# Substitutions in a minibinder against a Pseudomonadota transposase

The binder covered a surface of a Pseudomonadota transposase made up of an exposed β-strand edge, a neighbouring group of basic side chains, and a loop leading into the first turn of a helix.

Target sequence: MLRPTGWWLAVKPIDLRCGMDRLLVLVQTQFGRDGFDGAAYAFRNRSGTRLKVLCADAQGVWLCTRRLHRGQFVWPRAGAELFTVSTEQFEWLIAGVDWQRLSARIEDVPRLV

Starting sequence of the 80-residue minibinder: HNFMIPVRVYPGITAEDMYDLSLAYLKAEGFSKKELERFIKDAQDQIAEIEPLGNLSKWEKMEVQFIKIMVEVAEELKNQ

Predicted complex (target, then binder):
Amino acid sequence: MLRPTGWWLAVKPIDLRCGMDRLLVLVQTQFGRDGFDGAAYAFRNRSGTRLKVLCADAQGVWLCTRRLHRGQFVWPRAGAELFTVSTEQFEWLIAGVDWQRLSARIEDVPRLV
Amino acid sequence: HNFMIPVRVYPGITAEDMYDLSLAYLKAEGFSKKELERFIKDAQDQIAEIEPLGNLSKWEKMEVQFIKIMVEVAEELKNQ
């Protein structure tokens, strides 16, 4: 299982018909990050039915892909280009759960950033 | 069962490394025969999306190679 330094969701959907190097270039050019910081960057397709997670560090590059056979990944809609989530929130996301709703119920008070 | 297709590449990775990593992953997941069939189909779809793109980088060539080896290992486990 991946153990990244953090989880980032790319807010805008992309065309997932690409391999790991094109995703690395996107992290560098669109988000201004080197992409080898050990953080995970998750991307979805337009319909929200497919997910790719890129994680790179000094040891190498991981790319994990996932497809939902029913429903859509719940995704943040507005704000910055990247949205950070906890490991627990990401696990809910990949399970196809409404992690935004679950996060609100578990935490009674919104976190200020 | 939610399938992720994990690909790990690094400088100097060999086909033997890809085989060993694939076997370790698939054995750890403990997929049933039906789950292996689904995994294989999803992995083959991934190859079909990437391979025809052309101008694949060195990393992307290794990615495709890894997925192909992972399919081979999954086929072997399915038939045990």
């Amino acid at each position: 299982m991946l153990r990244p330094t953090g989880w980032w969701l790319a807010v805008k959907p992309i065309d997932l018909r690409c391999g790991m190097d094109r995703l690395l270039v996107l992290v560098q050019t669109q988000f201004g990050r080197d992409g080898f910081d050990g953080a995970a960057y998750a991307f979805r397709n337009r319909s929200g039915t497919r997910l790719k997670v890129l994680c790179a560090d000094a040891q190498g590059v991981w790319l994990c892909t996932r497809r939902l056979h029913r429903g859509q990944f719940v995704w943040p809609r507005a704000g910055a280009e990247l949205f950070t989530v906890s490991t627990e929130q990401f696990e809910w996301l990949i399970a196809g759960v409404d992690w935004q709703r679950l996060s609100a119920r578990i935490e009674d008070v919104p976190r200020l950033v | 069962h939610n399938f992720m297709i994990p690909v790990r590449v690094y400088p100097g990775i060999t086909a033997e490394d890809m085989y060993d990593l694939s076997l370790a992953y698939l054995k750890a997941e403990g997929f049933s025969k039906k789950e292996l069939e689904r995994f294989i189909k999803d992995a083959q779809d991934q190859i079909a999306e990437i391979e025809p793109l052309g101008n694949l980088s060195k990393w992307e060539k290794m990615e495709v190679q890894f997925i192909k080896i992972m399919v081979e290992v999954a086929e072997e486990l399915k038939n045990q």

In the starting design, binder residues Ile5, Val7 and Val9 paired through their backbones with target Thr65, Leu63 and Val61. The binder's second helix presented acidic groups to target Arg50 and Arg67, and its third helix lay against target Gly19 to Arg22.

All structures and effects on binding described here were computed by a prediction model, and none was measured in a laboratory. Each candidate was built from, and compared with, the best design at that point, called the reference. Substitutions always refer to the binder.

## Ile5Lys

Ile5Lys was predicted to bind worse, and the starting design remained the reference. Ile5, in the binder's strand, had shared a backbone hydrogen bond with target Thr65, whereas the candidate could not be placed reliably. Lysine offers the same backbone groups, so the cost may have come from exchanging a nonpolar, strand-favoring side chain for a flexible, charged one.

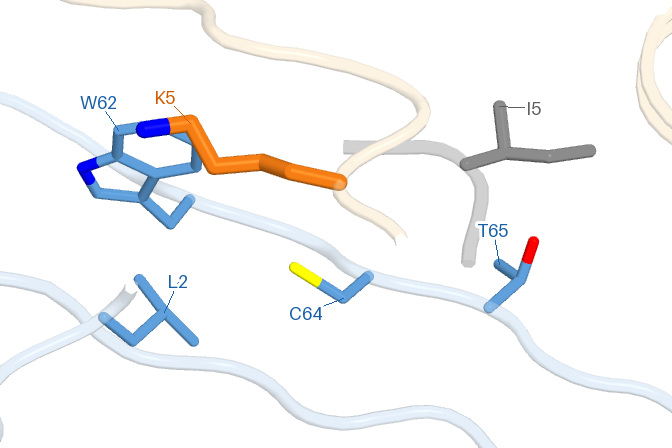
Ile5Lys overlaid on the reference pose, with the old side chain in gray, the new one in orange, and target Leu2, Trp62, Cys64 and Thr65 in blue. Throughout, dashed lines are the polar contacts of just the one model drawn; the discussion ignores those that don't recur across predictions.

## Arg8His

The strand substitution Arg8His was expected to help and entered the reference. Arginine had rested against target Trp62, and histidine kept that contact while adding a hydrogen bond to it. Binder Asp42 also gained a hydrogen bond to target His69. A compact, largely neutral ring may have suited the tryptophan better than a long cationic chain.

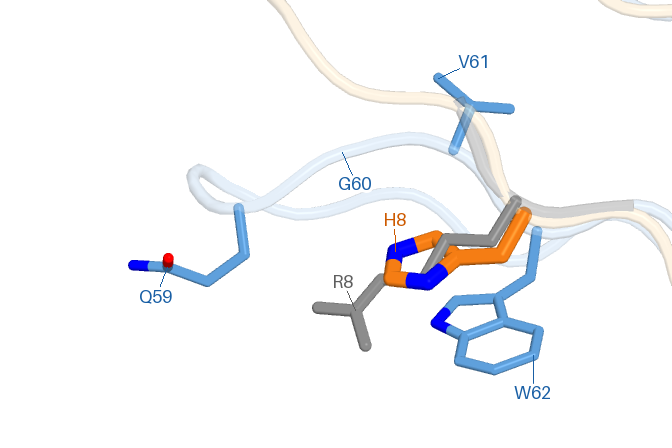
Arg8His beside target Gln59, Gly60, Val61 and Trp62.

## His1Ser

His1Ser left predicted binding about the same and was not retained. Neither residue at the binder's amino terminus made lasting contact with the target. Binder His8 lost its hydrogen bond to target Trp62, while binder Lys41 no longer sat near the like charge of target Arg67. These changes were either minor or offset each other.

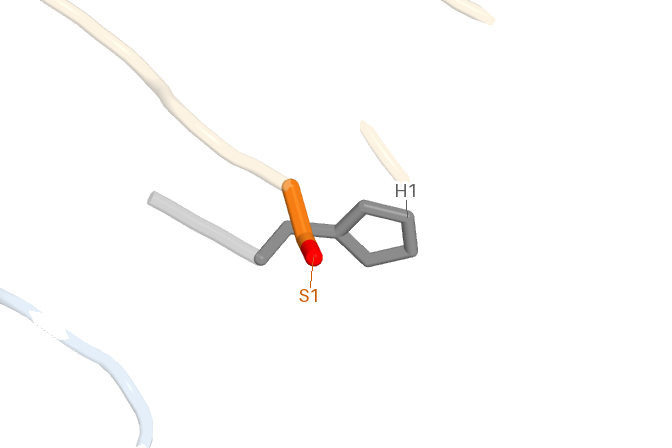
His1Ser, with no target residue near enough to be drawn.

## Glu49Asp and Trp59Arg

The candidate combining Glu49Asp and Trp59Arg was predicted to bind far better and became the reference. In the binder's second helix, Asp49 preserved the glutamate's contact with target Arg17 and its salt bridge to target Arg50. In the third helix, Arg59 lay against target Met20 and Val61 as tryptophan had, and also formed a salt bridge with target Asp21.

Nearby, binder Ser57 gained a hydrogen bond to that aspartate, and the charge of binder Glu60 no longer crowded it, although binder Gly54 lost a backbone hydrogen bond to target Arg22. Better charge pairing around target Asp21 was a plausible explanation, but this candidate alone could not separate the two substitutions.

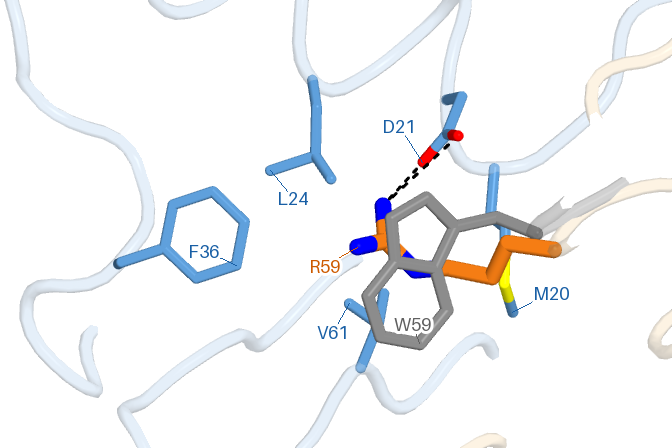
Trp59Arg among target Met20, Asp21, Leu24, Phe36 and Val61.

## Ile5Leu and Asp42Glu

Together, Ile5Leu and Asp42Glu were expected to hurt greatly, and both were dropped. Binder Ile5 had paired with target Thr65, and binder Asp42 had hydrogen-bonded to target His69; the candidate gave no dependable complex. Both substitutions preserved chemical class, which suggested that branching or length mattered at one site or both.

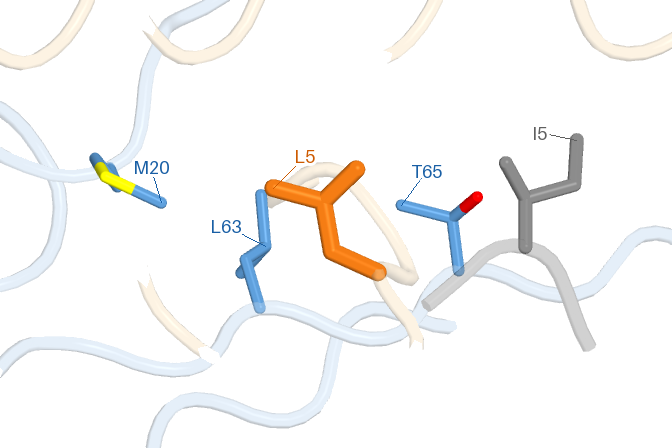
Ile5Leu overlaid on the reference pose near target Met20, Leu63 and Thr65.

## Val7Tyr

With Val7Tyr, the design was predicted to bind far worse, so the reference stood. Binder Val7 had occupied the middle of the paired strand, bonded to the backbone of target Leu63. No trustworthy arrangement emerged with tyrosine, whose large ring may not have fitted while the strands stayed paired.

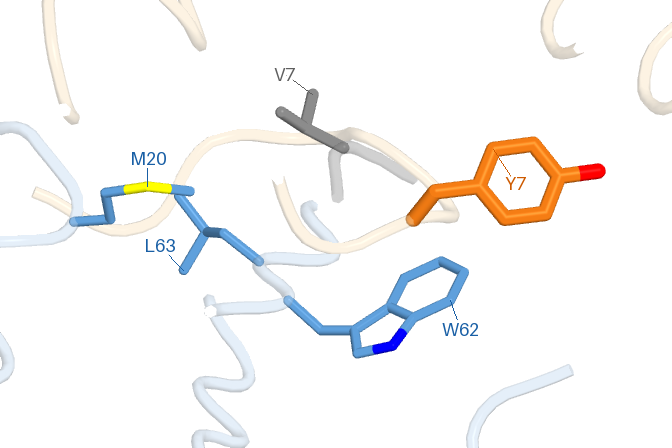
Val7Tyr superimposed on the reference pose with target Met20, Trp62 and Leu63.

## Leu53Phe

Leu53Phe, in a binder loop, was expected to hurt and was set aside. Leucine had only grazed target Arg17 and Cys18. Phenylalanine settled against that arginine, and binder His8 gained contact with target Gly60. These added contacts did not explain the poorer outcome.

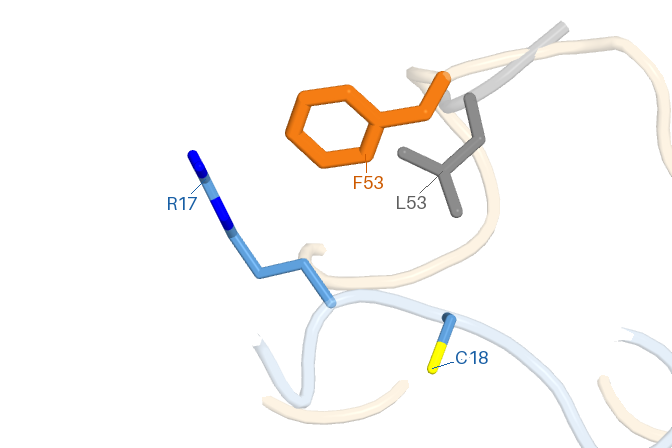
Leu53Phe next to target Arg17 and Cys18.

## Arg59Trp

The reversion Arg59Trp was predicted to bind far worse, and arginine was kept. Tryptophan still touched target Met20 and Val61, but the salt bridge to target Asp21 disappeared. That aspartate also lost its hydrogen bond from binder Ser57 and again lay near the like charge of binder Glu60. Elsewhere, binder Ile50 lost contact with target Cys18, and binder Asn2 met target Arg66.

Because binder Asp49 stayed in place, this candidate isolated position 59 and supported arginine as the main source of the earlier predicted gain.

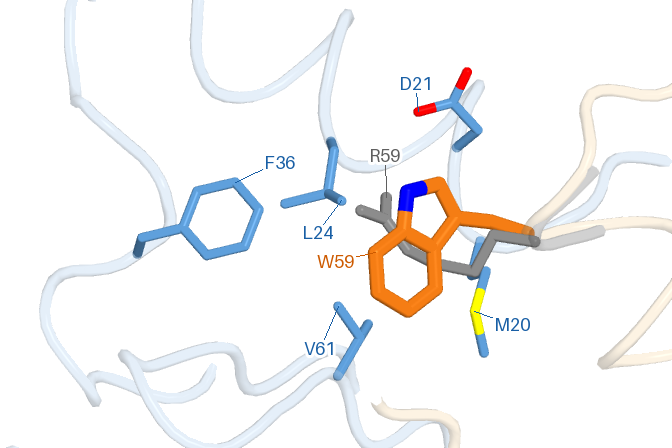
Arg59Trp among target Met20, Asp21, Leu24, Phe36 and Val61.

## Met4Ser

Met4Ser was expected to hurt severely and was discarded. Just ahead of the binder's strand, methionine had lain across target Cys64 and Arg66; with serine, the binder's placement was uncertain. A short polar side chain probably could not cover the same surface.

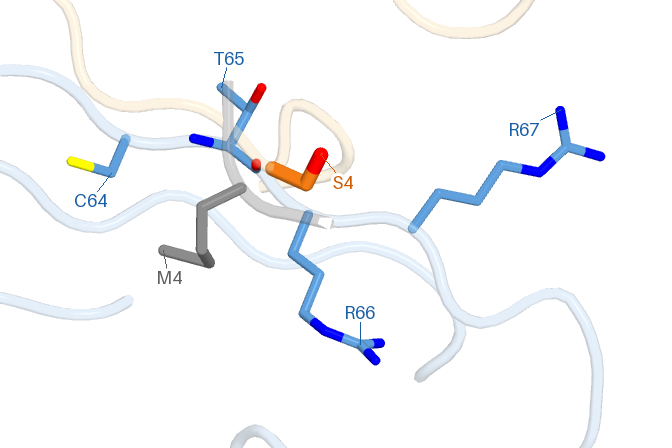
Met4Ser overlaid on the reference pose beside target Cys64, Thr65, Arg66 and Arg67.

## Asp42Gln and Ser57Arg

A candidate carrying Asp42Gln and Ser57Arg was predicted to bind far worse and went no further. Binder Asp42 and Ser57 had hydrogen-bonded to target His69 and Asp21, respectively. Longer side chains may have disrupted these close interactions, but no reliable complex was obtained, and neither substitution could be singled out.

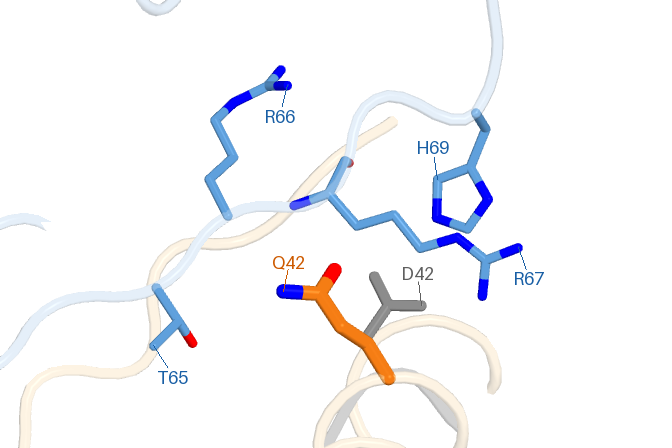
Asp42Gln superimposed on the reference pose near target Thr65, Arg66, Arg67 and His69.

## Asp42Thr

On its own, Asp42Thr was expected to hurt, so aspartate stayed. The hydrogen bond from this second-helix position to target His69 was lost, and threonine found no lasting partner on the target. The aspartate's charge and reach appeared to suit this basic region.

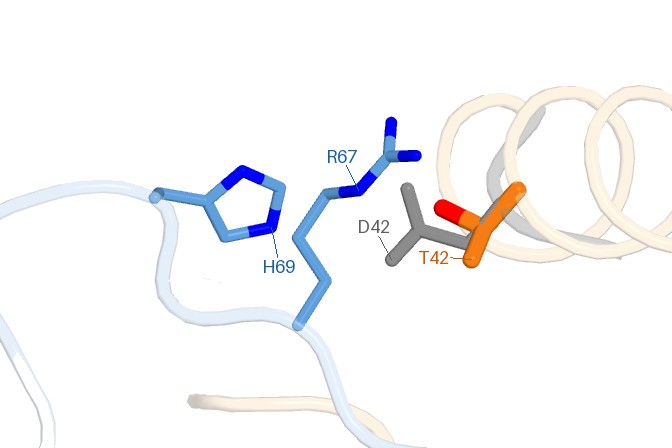
Asp42Thr with target Arg67 and His69.

## Glu60Tyr

The Glu60Tyr candidate was predicted to bind far worse and was not adopted. Binder Glu60 had touched target Gly19 and Asp21 and hydrogen-bonded to the backbone of target Asp21 and Arg22. With tyrosine, no binding mode was well defined. The first turn of a helix exposes backbone NH groups that suit a carboxylate, and a bulky neutral ring was probably a poor replacement.

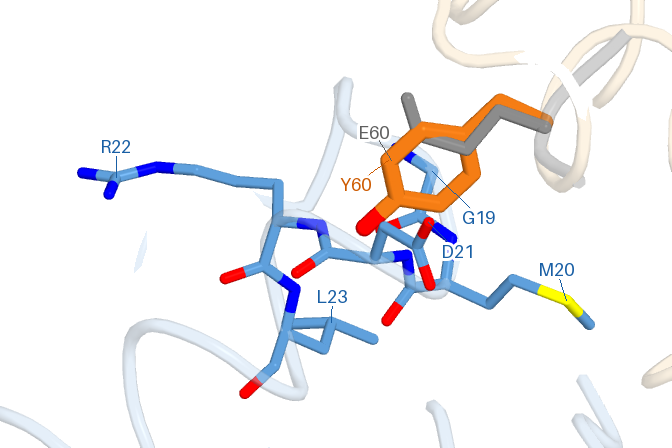
Glu60Tyr overlaid on the reference pose against target Gly19 through Leu23.

## Leu53Arg

Leu53Arg was expected to hurt greatly, leaving the reference unchanged. Leucine had brushed target Arg17 and Cys18, and the candidate could not be positioned with confidence. Repulsion from target Arg17 was possible, although the loss with neutral phenylalanine suggested that size or loop shape also mattered.

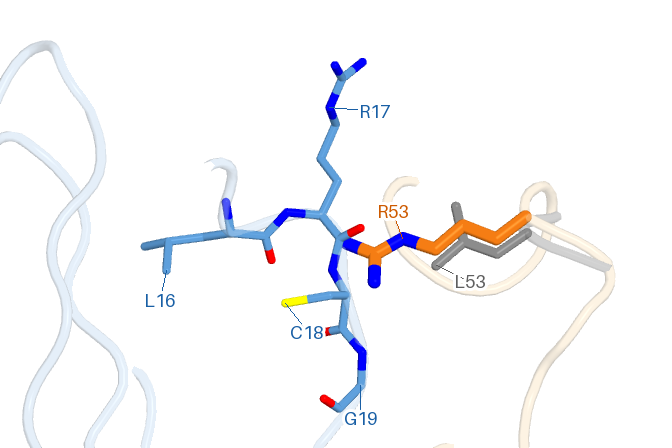
Leu53Arg superimposed on the reference pose near target Leu16, Arg17, Cys18 and Gly19.

## Val9Gly and Arg59Leu

Pairing Val9Gly with Arg59Leu gave a candidate predicted to bind far worse, and neither was kept. Binder Gly9 retained the backbone bond to target Val61 but lost valine's contact with target Met20. Binder Leu59 touched target Met20 and Asp21 but gave up the salt bridge and the contact with target Val61.

Binder Val7, Asp49 and Leu53 gained interactions with target Met20, Lys52 and Arg22, respectively, while binder Asp42, Ile50 and Glu60 lost theirs with target His69, Cys18 and Gly19. The missing salt bridge echoed Arg59Trp, but glycine could also have loosened the strand.

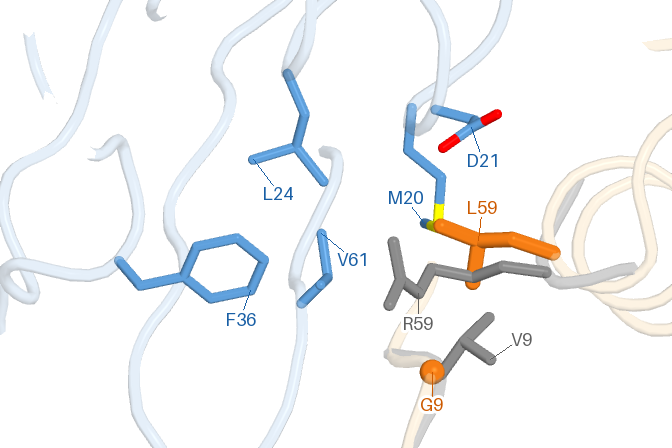
Arg59Leu and Val9Gly with target Met20, Asp21, Leu24, Phe36 and Val61.

## Phe3Ile

Phe3Ile was predicted to bind better and became the new reference. In the binder's amino-terminal loop, phenylalanine had skimmed target Thr65, Arg66 and Arg67, and isoleucine kept only the light contacts with Thr65 and Arg66. Neighbouring binder Asn2 came to rest on target Arg66, so the benefit may have arisen indirectly through the loop's position.

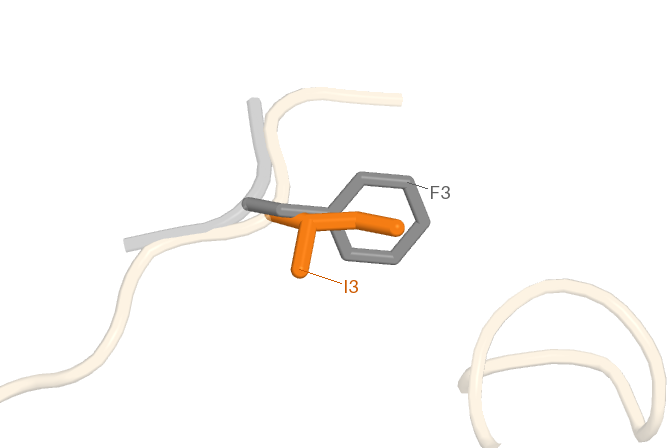
Phe3Ile, with no target residue close enough to be shown.

## Lys58Asn

Lys58Asn was expected to make little difference, and lysine was retained. Although adjacent to binder Arg59 in the third helix, this position had no persistent target contact with either side chain.

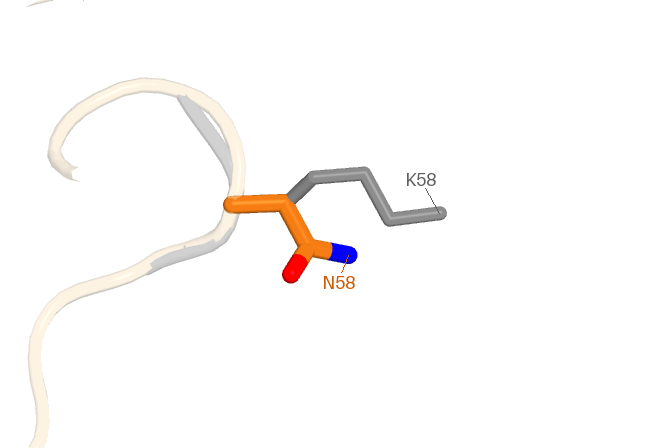
Lys58Asn, with no target residue within drawing distance.

## Glu16Gln

Predicted binding was essentially unchanged by Glu16Gln, which was not carried forward. Neither residue at this site in the binder's first helix engaged the target steadily. A hydrogen bond appeared between binder Arg38 and target His69, without evident benefit.

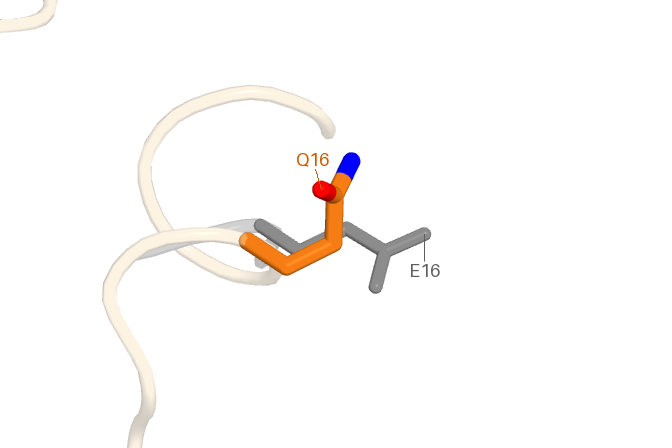
Glu16Gln, with no target residue near enough to appear.

## Met4Phe and Asp49Ala

Met4Phe and Asp49Ala were jointly expected to hurt severely, and the reference was kept. Binder Met4 had covered target Cys64 and Arg66, while binder Asp49 had touched target Arg17 and formed a salt bridge with target Arg50. The candidate had no reliable placement. Alanine cannot form that bridge, and a rigid ring may have fitted less well than methionine, but their contributions were not separable.

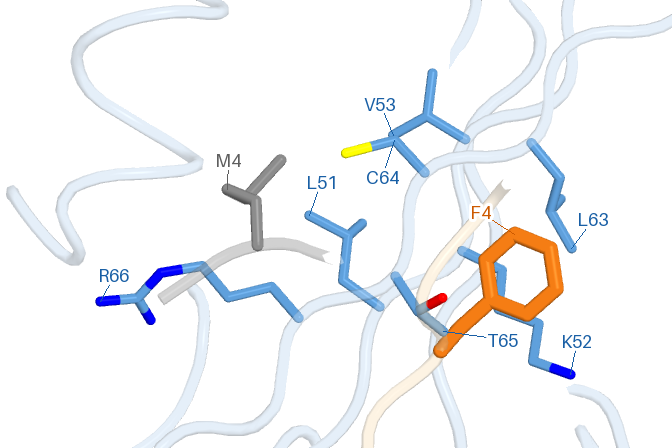
Met4Phe overlaid on the reference pose near target Leu51 to Val53 and Leu63 to Arg66.

## Ile50Val

With Ile50Val, the design was predicted to bind far worse, and isoleucine stayed. From the binder's second helix, Ile50 had pressed against target Cys18 and Gly19; valine yielded no convincing complex. So large an effect from removing a single carbon suggested a close fit against the target loop, or a role in supporting the binder's own fold.

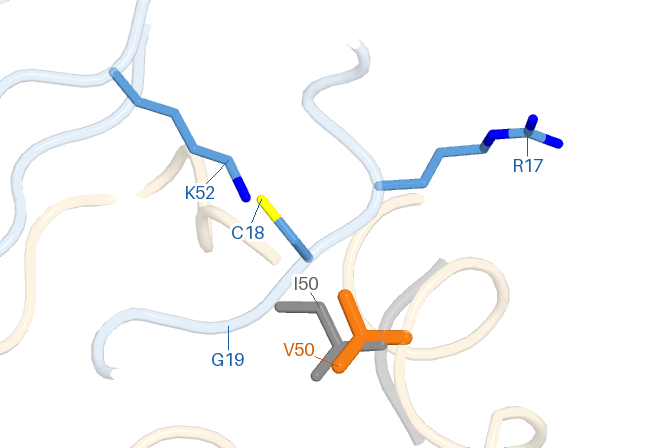
Ile50Val superimposed on the reference pose with target Arg17, Cys18, Gly19 and Lys52.

## The design with Phe3Ile, Arg8His, Glu49Asp and Trp59Arg

The highest-ranked design carried Phe3Ile, Arg8His, Glu49Asp and Trp59Arg. It was predicted to bind far better than the starting design, and its interface was modelled with confidence.

Final sequence: HNIMIPVHVYPGITAEDMYDLSLAYLKAEGFSKKELERFIKDAQDQIADIEPLGNLSKREKMEVQFIKIMVEVAEELKNQ

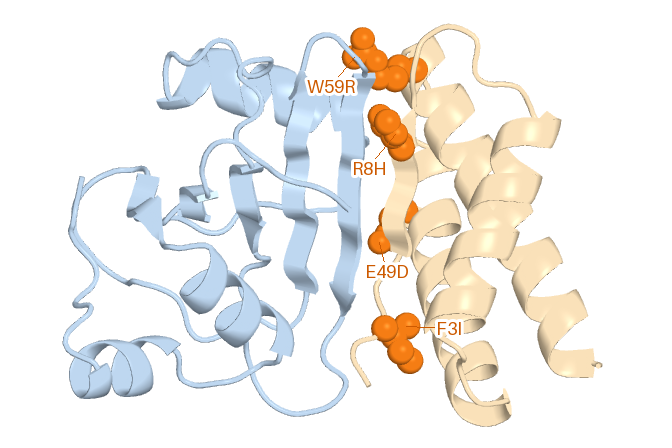
The whole final complex, with the target in pale blue, the binder in pale orange, and side chains that differ from the start as orange spheres.

Along the target's strand edge, the predictions favored backbone pairing through β-branched nonpolar residues, namely binder Ile5, Val7 and Val9. They also favored methionine at binder position 4 over target Cys64 and Arg66, histidine at position 8 against target Trp62, and isoleucine over phenylalanine at position 3.

Around the start of the target helix, the clearest preference was for arginine at binder position 59, which combined packing against target Met20 with a salt bridge to target Asp21. Small, polar binder Ser57 engaged the same aspartate, binder Glu60 and Glu63 hydrogen-bonded to the target backbone, and binder Ile50 fitted the preceding target loop. Acidic binder Asp42, Asp45 and Asp49 complemented target His69, Arg67 and Arg50, although binder positions 45 and 63 were never varied and 49 was never varied alone.

The predictions argued against lysine at binder position 5, tyrosine at 7 or 60, smaller side chains at 4 or 50, larger ones at 53, and loss of the aspartate at 42 or the positive charge at 59.